Editing an antibody Fv against an mRNA interferase

The target is an mRNA interferase, or possibly one domain of it, from unclassified Candidatus Rokubacteria. The site combines strand residues with nearby loops and a short stretch of helix.

Target sequence: MERGEIWQASLSPIIGSEEGGERPVLIVSRNAINRSSPVVIVCPLSDREHFSRIYPSQVEVPPAPGNGLTKRSVIMGEQVRAISKRRLITRRGAVAPDRLLMVDRALRIALQLE

Starting Fv: VH: QVQLLESGAELARPGASVKLSCKASGYTFTDHEMQWVRQRPGQGLEWIGAIFPGTGSTRYSQKFKGKATLTADTSSSTASMQLSSLASEDSAVYYCARYGFPYFYWGQGTSVTVSS VL: DIQMTQSPSSLSASLGGKVTITCKANQDVYDNVAWYQHKPGKGPRLLIYYASKLESGISSRFSGSGSGRDYSFSISNLEPEDAATYYCLQTWTRPYTFGGGTKLEIK

Here is the predicted structure of the unmutated complex.
């Protein structure tokens, strides 16, 4: 698996208002980690229609050839988290490089990095 | 094109074990969870469990814990299920199915018959 | 575990008619419902995914609808090859679970 890929993952159990069930996640960890670690770093995706507005820590992604999305989605950089590779179910595709650059900026904002 | 080629029919005695195989082609075997499903005569489909070949991670329906053991050999792109301590209720058609969101792609099924 | 209650368990209908099959989940599955046709000696065949989307190459005589916990599947203008057993499947969370199936006979 590589940075920029979208995978279906199981994100249970949940606490409070966390997102549960199976959903797409974007791999954002560097590829050296993706190859050698039992853990990857991801941003979960959720349906665009669940959002009244898109914050700078978030990136909207429509369905596009090769990205494996079936509806308009939002990558949530503020919900970046480490997950075990055992949570991964199936590869869905990859985001385009320009979207991945937008995710890079969203993560810097979410983590207050320069 | 995705193809799943399941092993041939099995005839076994009660108490024995059998190992069913599912050879995959036409996709990256390590990128997709492989499901196992059974259908007993005159009954519906039952999910047994799944294996993710990329990590070897498995998950089982509670009913099949201790009955089924799932493995994957990435060098041959082959998923396998061992059924142990066979009883007459284990007589069924067993399917492998690749999960490629949003749906399963199914093999043709393998018949297992348990009789004395 | 999510239970999928499918009804009816069997039905008989005439050529050219229409049938409707339902699946009710015991909790929300967020449209993660697929409908499969199963004939003896073959693997199940996908007809409808994500509750309402028609699979490529499948006749528009097949349709799906629903949301939350309540899902429906219909076949219009019945043809002889529609005789089969039909299943819903939820893939919202593991263990994945099937409905009990509906055996359709064409008279």
């Amino acid at each position: 698996m590589e940075r920029g890929e979208i995978w279906q993952a199981s994100l249970s159990p949940i606490i409070g208002s966390e997102e549960g069930g199976e959903r797409p996640v974007l791999i954002v960890s560097r590829n050296a980690i993706n190859r050698s670690s039992p853990v990857v770093i991801v941003c979960p995706l959720s349906d665009r229609e669940h959002f009244s507005r898109i914050y700078p820590s978030q990136v909207e992604v429509p369905p596009a050839p090769g990205n494996g999305l079936t509806k308009r989605s939002v990558i949530m950089g503020e919900q970046v988290r480490a997950i075990s590779k055992r949570r991964l179910i199936t590869r869905r595709g990859a985001v385009a490089p320009d979207r991945l650059l937008m995710v890079d900026r969203a993560l810097r904002i979410a983590l207050q990095l320069e | 094109q995705v193809q799943l080629l399941e092993s041939g029919a099995e005839l076994a005695r009660p108490g024995a074990s059998v190992k069913l195989s599912c050879k995959a082609s036409g996709y990256t075997f390590t990128d997709h969870e492989m499901q196992w499903v059974r259908q007993r005569p005159g009954q519906g489909l039952e999910w047994i469990g799944a294996i993710f070949p990329g990590t070897g991670s498995t998950r089982y329906s509670q009913k099949f814990k201790g009955k089924a053991t799932l493995t994957a050999d990435t060098s041959s792109s082959t998923a396998s299920m061992q059924l142990s301590s066979l009883a007459s209720e284990d007589s069924a058609v067993y399917y492998c199915a690749r999960y490629g969101f949003p749906y399963f792609y199914w093999g043709q099924g393998t018949s297992v018959t348990v009789s004395s | 575990d999510i239970q999928m209650t499918q009804s009816p368990s069997s039905l008989s209908a005439s050529l050219g008619g229409k049938v409707t099959i339902t699946c009710k989940a015991n909790q929300d599955v967020y449209d993660n419902v697929a409908w499969y046709q199963h004939k003896p000696g073959k693997g199940p065949r996908l007809l409808i995914y994500y509750a309402s989307k028609l699979e490529s190459g499948i006749s528009s005589r097949f349709s799906g609808s629903g949301s939350g916990r309540d899902y429906s599947f219909s076949i219009s203008n019945l043809e002889p090859e529609d005789a089969a057993t039909y299943y819903c499947l939820q893939t919202w969370t593991r263990p994945y679970t099937f409905g009990g199936g509906t055996k359709l006979e064409i008279k």

Numbering runs sequentially along each chain. All structures and binding effects here come from computation, and none has been measured.

At the start, the heavy chain makes backbone hydrogen bonds along the target strand I89 to R91, and also reaches target W7, Q8, K85, R86 and R92. The light chain meets target G20, G21, E22, K71 and I89. Each design is made from the running best and compared with it.

Carrying heavy-chain S57T, the modelled complex appears more stable than the starting one. The CDR-H2 serine rests against target R86 in the helix, and threonine keeps that contact while adding a hydrogen bond to it. Both residues have a hydroxyl, so the extra methyl may help by holding it in a useful orientation. This design becomes the running best.

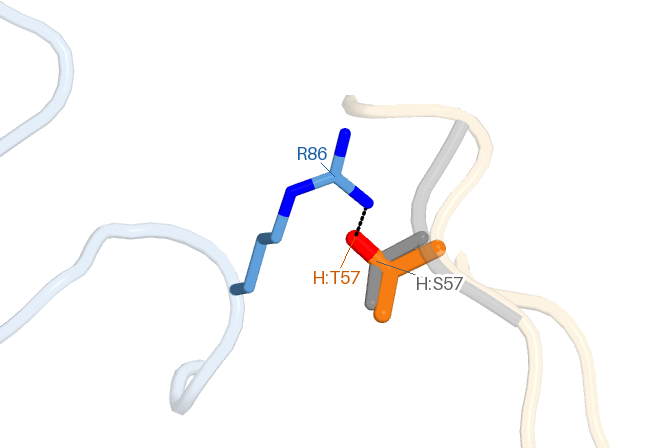
Heavy-chain S57T beside target R86, with the old side chain in gray, the new one in orange and the target in blue. The close-ups each come from a single predicted structure, whose polar contacts are dashed; the text follows the consensus of the predictions, so the two can differ.

If light-chain Y50W is introduced, the predicted verdict for binding is severe impairment. The CDR-L2 tyrosine lies against target K71. With tryptophan, the complex cannot be placed with confidence, so there are no new contacts to interpret. The larger ring may simply not fit, and tyrosine stays.

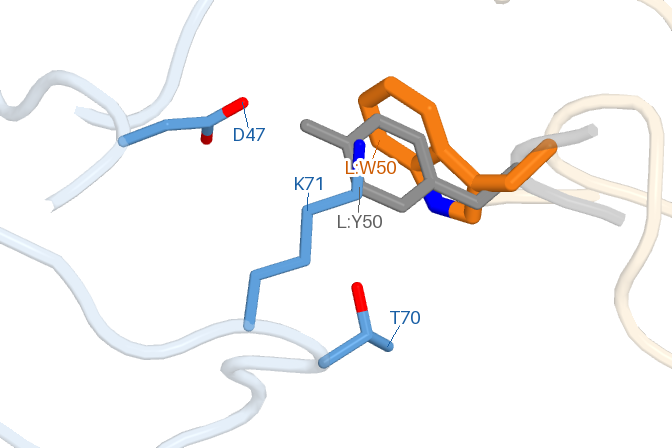
Light-chain Y50W with target D47, T70 and K71.

Carrying light-chain R94H, the Fv is predicted to bind much like the running best. In the current model this CDR-L3 arginine forms a salt bridge with target E22 and touches target I89. Histidine keeps the I89 contact and hydrogen-bonds to E22, which apparently serves about as well. The edit is not carried forward.

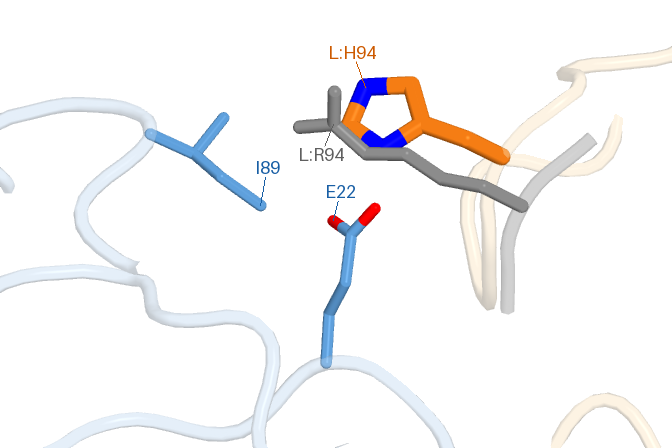
Light-chain R94H with target E22 and I89.

The heavy-chain T55S variant's predicted affinity sinks below that of the running best. This CDR-H2 threonine only grazes target K85, and serine makes no consistent contact. So faint a contact hardly explains the loss, though the branched side chain may help shape the loop. Threonine is retained.

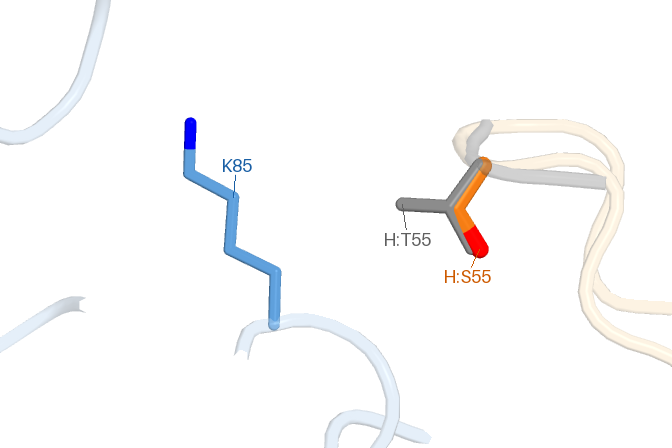
Heavy-chain T55S with target K85.

There is reason to expect that light-chain Y50W and Y96I together make binding much weaker. The first tyrosine lies against target K71, while the second, in CDR-L3, presses against target E22 and hydrogen-bonds to it. The edited Fv has no reliable placement and is dropped. Y50W already does great harm alone, so the effect of Y96I cannot be separated out.

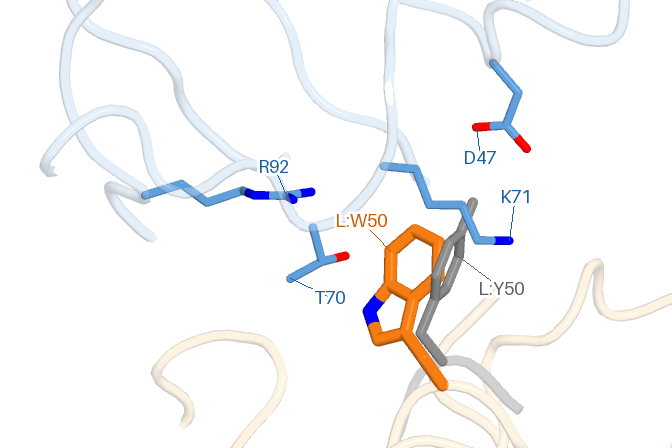
Light-chain Y50W with target D47, T70, K71 and R92.

The heavy-chain F101Y variant is computed to bind more tightly than the running best. Both rings sit in CDR-H3 against target Q8 and R92, so the contacts do not explain the gain. A hydroxyl could suit these polar surroundings, but no new hydrogen bond appears. The edit joins S57T in the running best.

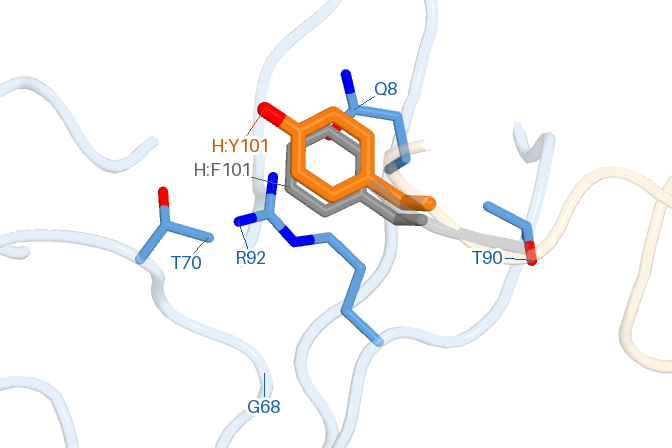
Heavy-chain F101Y with target Q8, G68, T70, T90 and R92.

Carrying light-chain T93I, the modelled complex appears less stable than the running best. The CDR-L3 threonine brushes target E22, and isoleucine brushes target G21 instead. Neither contact accounts for much. Perhaps the larger, nonpolar side chain disturbs neighbouring light-chain W92, whose backbone pairs with that of target E22. The edit is discarded.

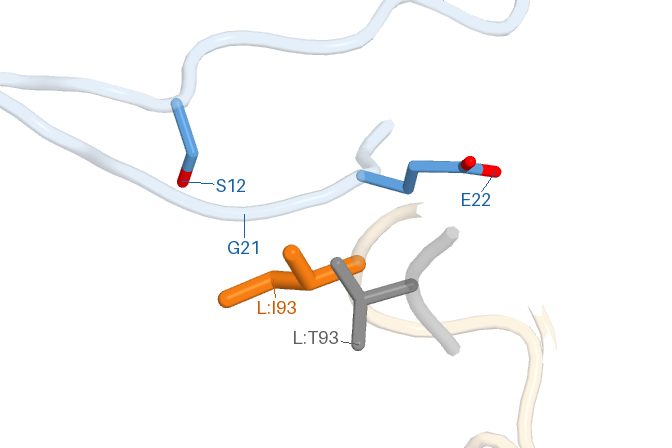
Light-chain T93I with target S12, G21 and E22.

If heavy-chain E33A and Y99R are introduced together, the predicted verdict for binding is improvement. In CDR-H1, alanine keeps the glutamate's backbone hydrogen bond and packing with target I89. In CDR-H3, arginine keeps the tyrosine's contact with target I89 and backbone hydrogen bond to target T90, and adds packing against T90 and a salt bridge with target E22.

Elsewhere, light-chain R94 loses its own salt bridge to target E22, and light-chain Y49 comes against target T70. Removing an acid and adding a base plausibly suits the area around E22, but neither edit can take the credit alone. Both enter the running best.

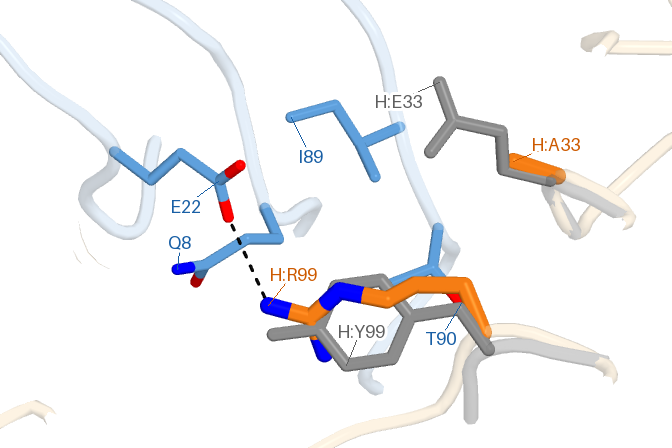
Heavy-chain E33A and Y99R with target Q8, E22, I89 and T90.

Carrying heavy-chain Y101D, the Fv is predicted to be a far weaker binder than the running best. The tyrosine now spans target Q8, T70 and R92. Aspartate reaches only R92, although it forms a salt bridge there. The charge pair seems a poor substitute for the broad surface of a ring, and tyrosine stays.

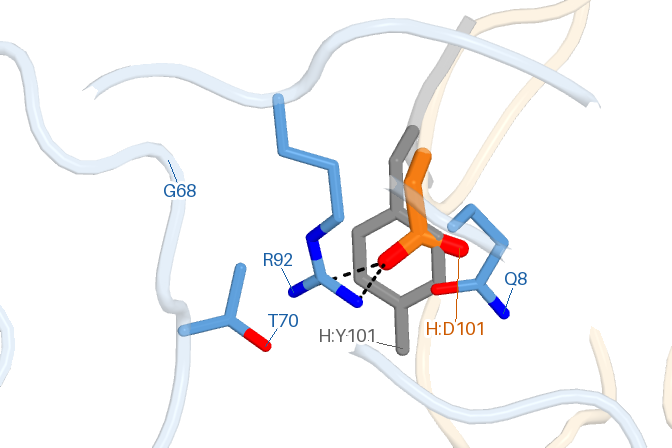
Heavy-chain Y101D with target Q8, G68, T70 and R92.

The heavy-chain Y101F variant's computed affinity stays about level with that of the running best. Phenylalanine keeps target Q8 and R92 and gives up T70. This reverses an edit that helped earlier, so the hydroxyl's value may depend on the surrounding residues, while the ring looks more important. The running best keeps tyrosine.

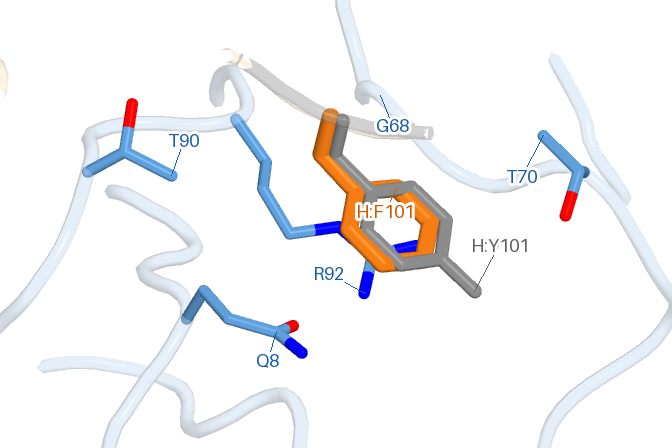
Heavy-chain Y101F with target Q8, G68, T70, T90 and R92.

There is reason to expect that heavy-chain R99Y with Y101E weakens binding greatly. The pair removes both the arginine that bridges to target E22 and the ring that covers target Q8, T70 and R92. No trustworthy arrangement of the complex emerges. Tyrosine at heavy-chain 99 is tolerated in earlier designs, which casts suspicion on the glutamate without isolating it. Neither edit is kept.

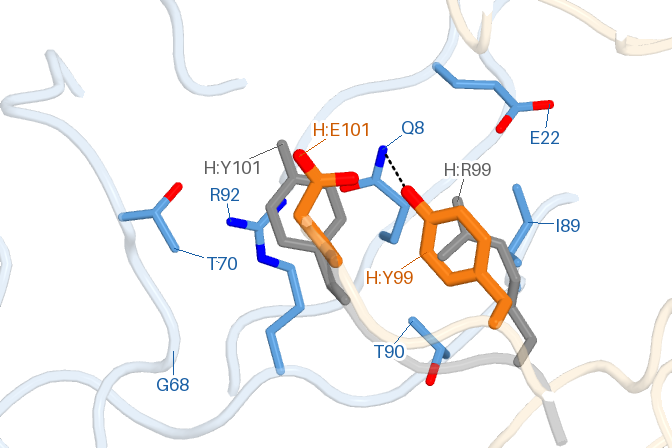
Heavy-chain R99Y and Y101E with target Q8, E22, T70, I89, T90 and R92.

The variant with heavy-chain G100D and light-chain Y49V is predicted to bind less tightly than the running best. Glycine and aspartate both just skim target T90, while the framework valine loses the tyrosine's contact with target T70. Heavy-chain R99 also comes away from target I89. A shift in CDR-H3, the missing ring, or both could be responsible, and the pair is dropped.

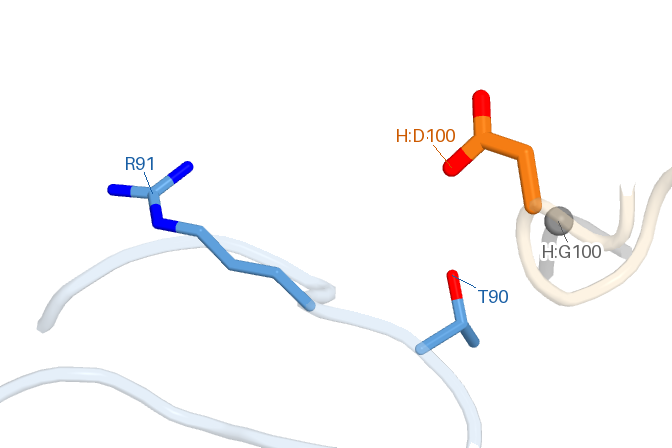
Heavy-chain G100D with target T90 and R91.

Carrying light-chain Y96N, the modelled complex appears far less stable than the running best. Asparagine still hydrogen-bonds to target E22 but lacks the tyrosine's packing against it, and heavy-chain R99 loses its packing with target T90. This suggests that the ring's bulk supports this part of the interface in a way a hydrogen bond cannot. Tyrosine remains.

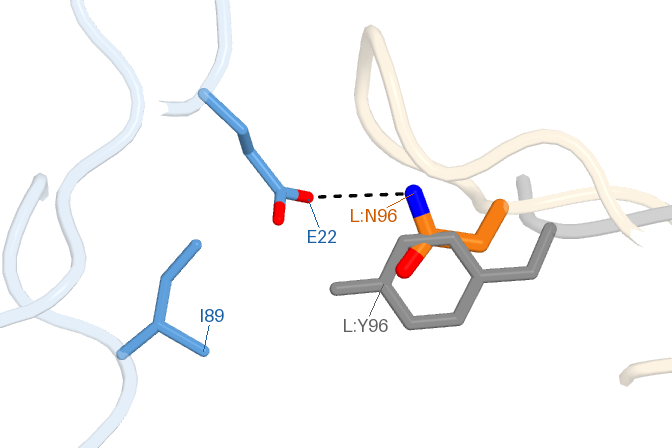
Light-chain Y96N with target E22 and I89.

If heavy-chain D31W is introduced, the predicted verdict for binding is essentially no change. Either CDR-H1 residue lies against target W7 and R91 and pairs with the R91 backbone, though the edited design loses the contact between light-chain Y49 and target T70. A role played largely by the backbone could explain why so different a side chain is tolerated. Aspartate stays.

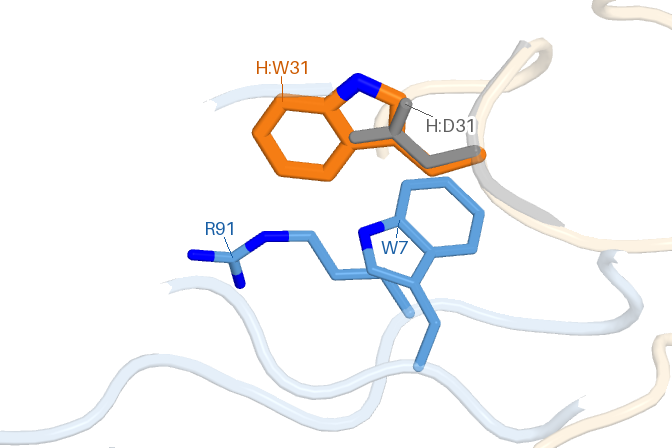
Heavy-chain D31W with target W7 and R91.

Carrying heavy-chain D31R and A33R, the Fv is expected to be a much weaker binder than the running best. The old residues pair with the backbones of target R91 and I89, and the new design cannot be positioned reliably. Added positive charge near a basic stretch of the target could be at fault, as could crowding at heavy-chain 33. Both edits are discarded.

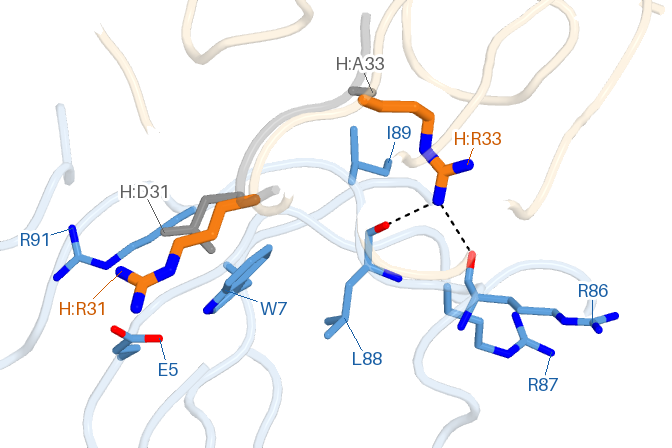
Heavy-chain D31R and A33R with target E5, W7, R86, R87, L88, I89 and R91.

The heavy-chain A33Y variant's predicted affinity falls far below that of the running best. Tyrosine keeps alanine's contacts with target I89 and adds a hydrogen bond to the backbone of target R86. However, heavy-chain F52 loses its packing with target I89, and heavy-chain D31 its packing with target R91. The ring seems to make room at its neighbours' expense, so alanine is retained.

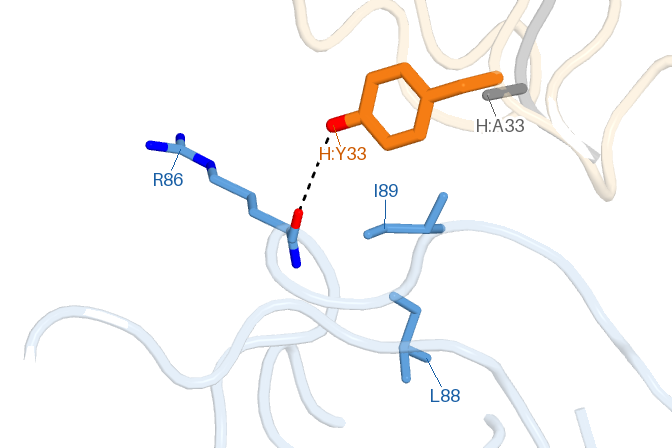
Heavy-chain A33Y with target R86, L88 and I89.

There is reason to expect that heavy-chain T57E makes binding far weaker. Threonine at this stage rests against target R86 without the earlier hydrogen bond. Glutamate does the same, forming no salt bridge despite its charge. The contacts leave the loss unexplained, though a short side chain may fit the loop better. Threonine stays.

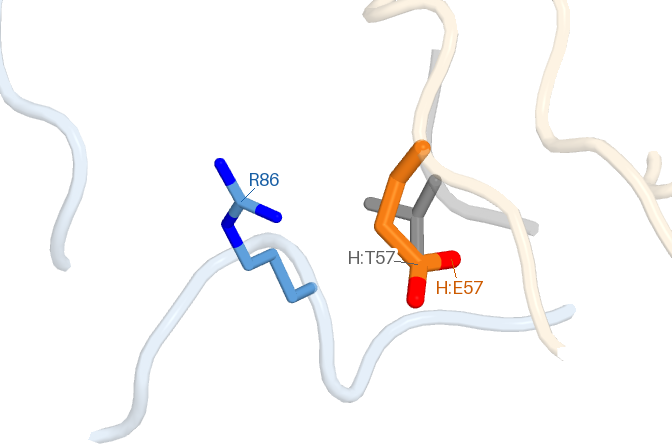
Heavy-chain T57E with target R86.

The light-chain R94E variant is computed to bind less tightly than the running best. Arginine touches target I89, whereas glutamate loses that contact and sits close to target E22. Light-chain D31 also ends up near target E49. Repulsion between acids is a likely cause, consistent with histidine being tolerated here earlier. The edit is not kept.

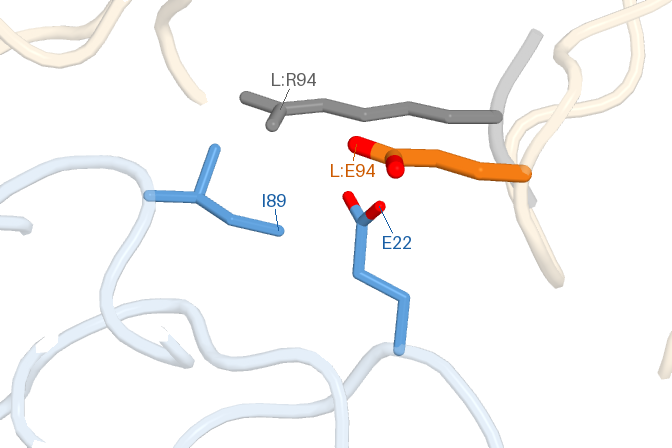
Light-chain R94E with target E22 and I89.

The overall best design carries heavy-chain E33A, S57T, Y99R and F101Y, with the light chain unchanged. It is predicted to bind far better than the starting Fv, and its interface is modelled with confidence.

Final Fv: VH: QVQLLESGAELARPGASVKLSCKASGYTFTDHAMQWVRQRPGQGLEWIGAIFPGTGTTRYSQKFKGKATLTADTSSSTASMQLSSLASEDSAVYYCARRGYPYFYWGQGTSVTVSS VL: DIQMTQSPSSLSASLGGKVTITCKANQDVYDNVAWYQHKPGKGPRLLIYYASKLESGISSRFSGSGSGRDYSFSISNLEPEDAATYYCLQTWTRPYTFGGGTKLEIK

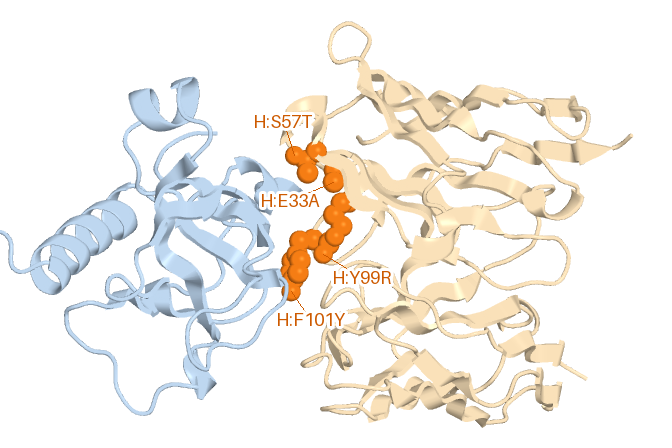
The whole final complex, with the target in pale blue, the binder in pale orange and the side chains that differ from the start as orange spheres.

The predictions favor a binder that pairs its backbone with target I89 and R91 through heavy-chain 33 and 31, with heavy-chain F52 lying against target W7 and I89. Position 31 accepts aspartate or tryptophan, while 33 does best as alanine, in combination with arginine at heavy-chain 99. That arginine shares target E22 with the tyrosine at light-chain 96 and the backbone of light-chain W92. The predictions also favor an aromatic ring at heavy-chain 101 against target Q8 and R92, tyrosine at light-chain 50 by target D47 and K71, arginine or histidine at light-chain 94, and threonines at heavy-chain 55 and 57 and light-chain 93.

They argue against a bulky ring at heavy-chain 33, tryptophan at light-chain 50, and acids at heavy-chain 57, heavy-chain 101 or light-chain 94. They also warn against trading the rings at heavy-chain 101 and light-chain 96 for small polar side chains, even when the replacement makes a salt bridge or keeps a hydrogen bond.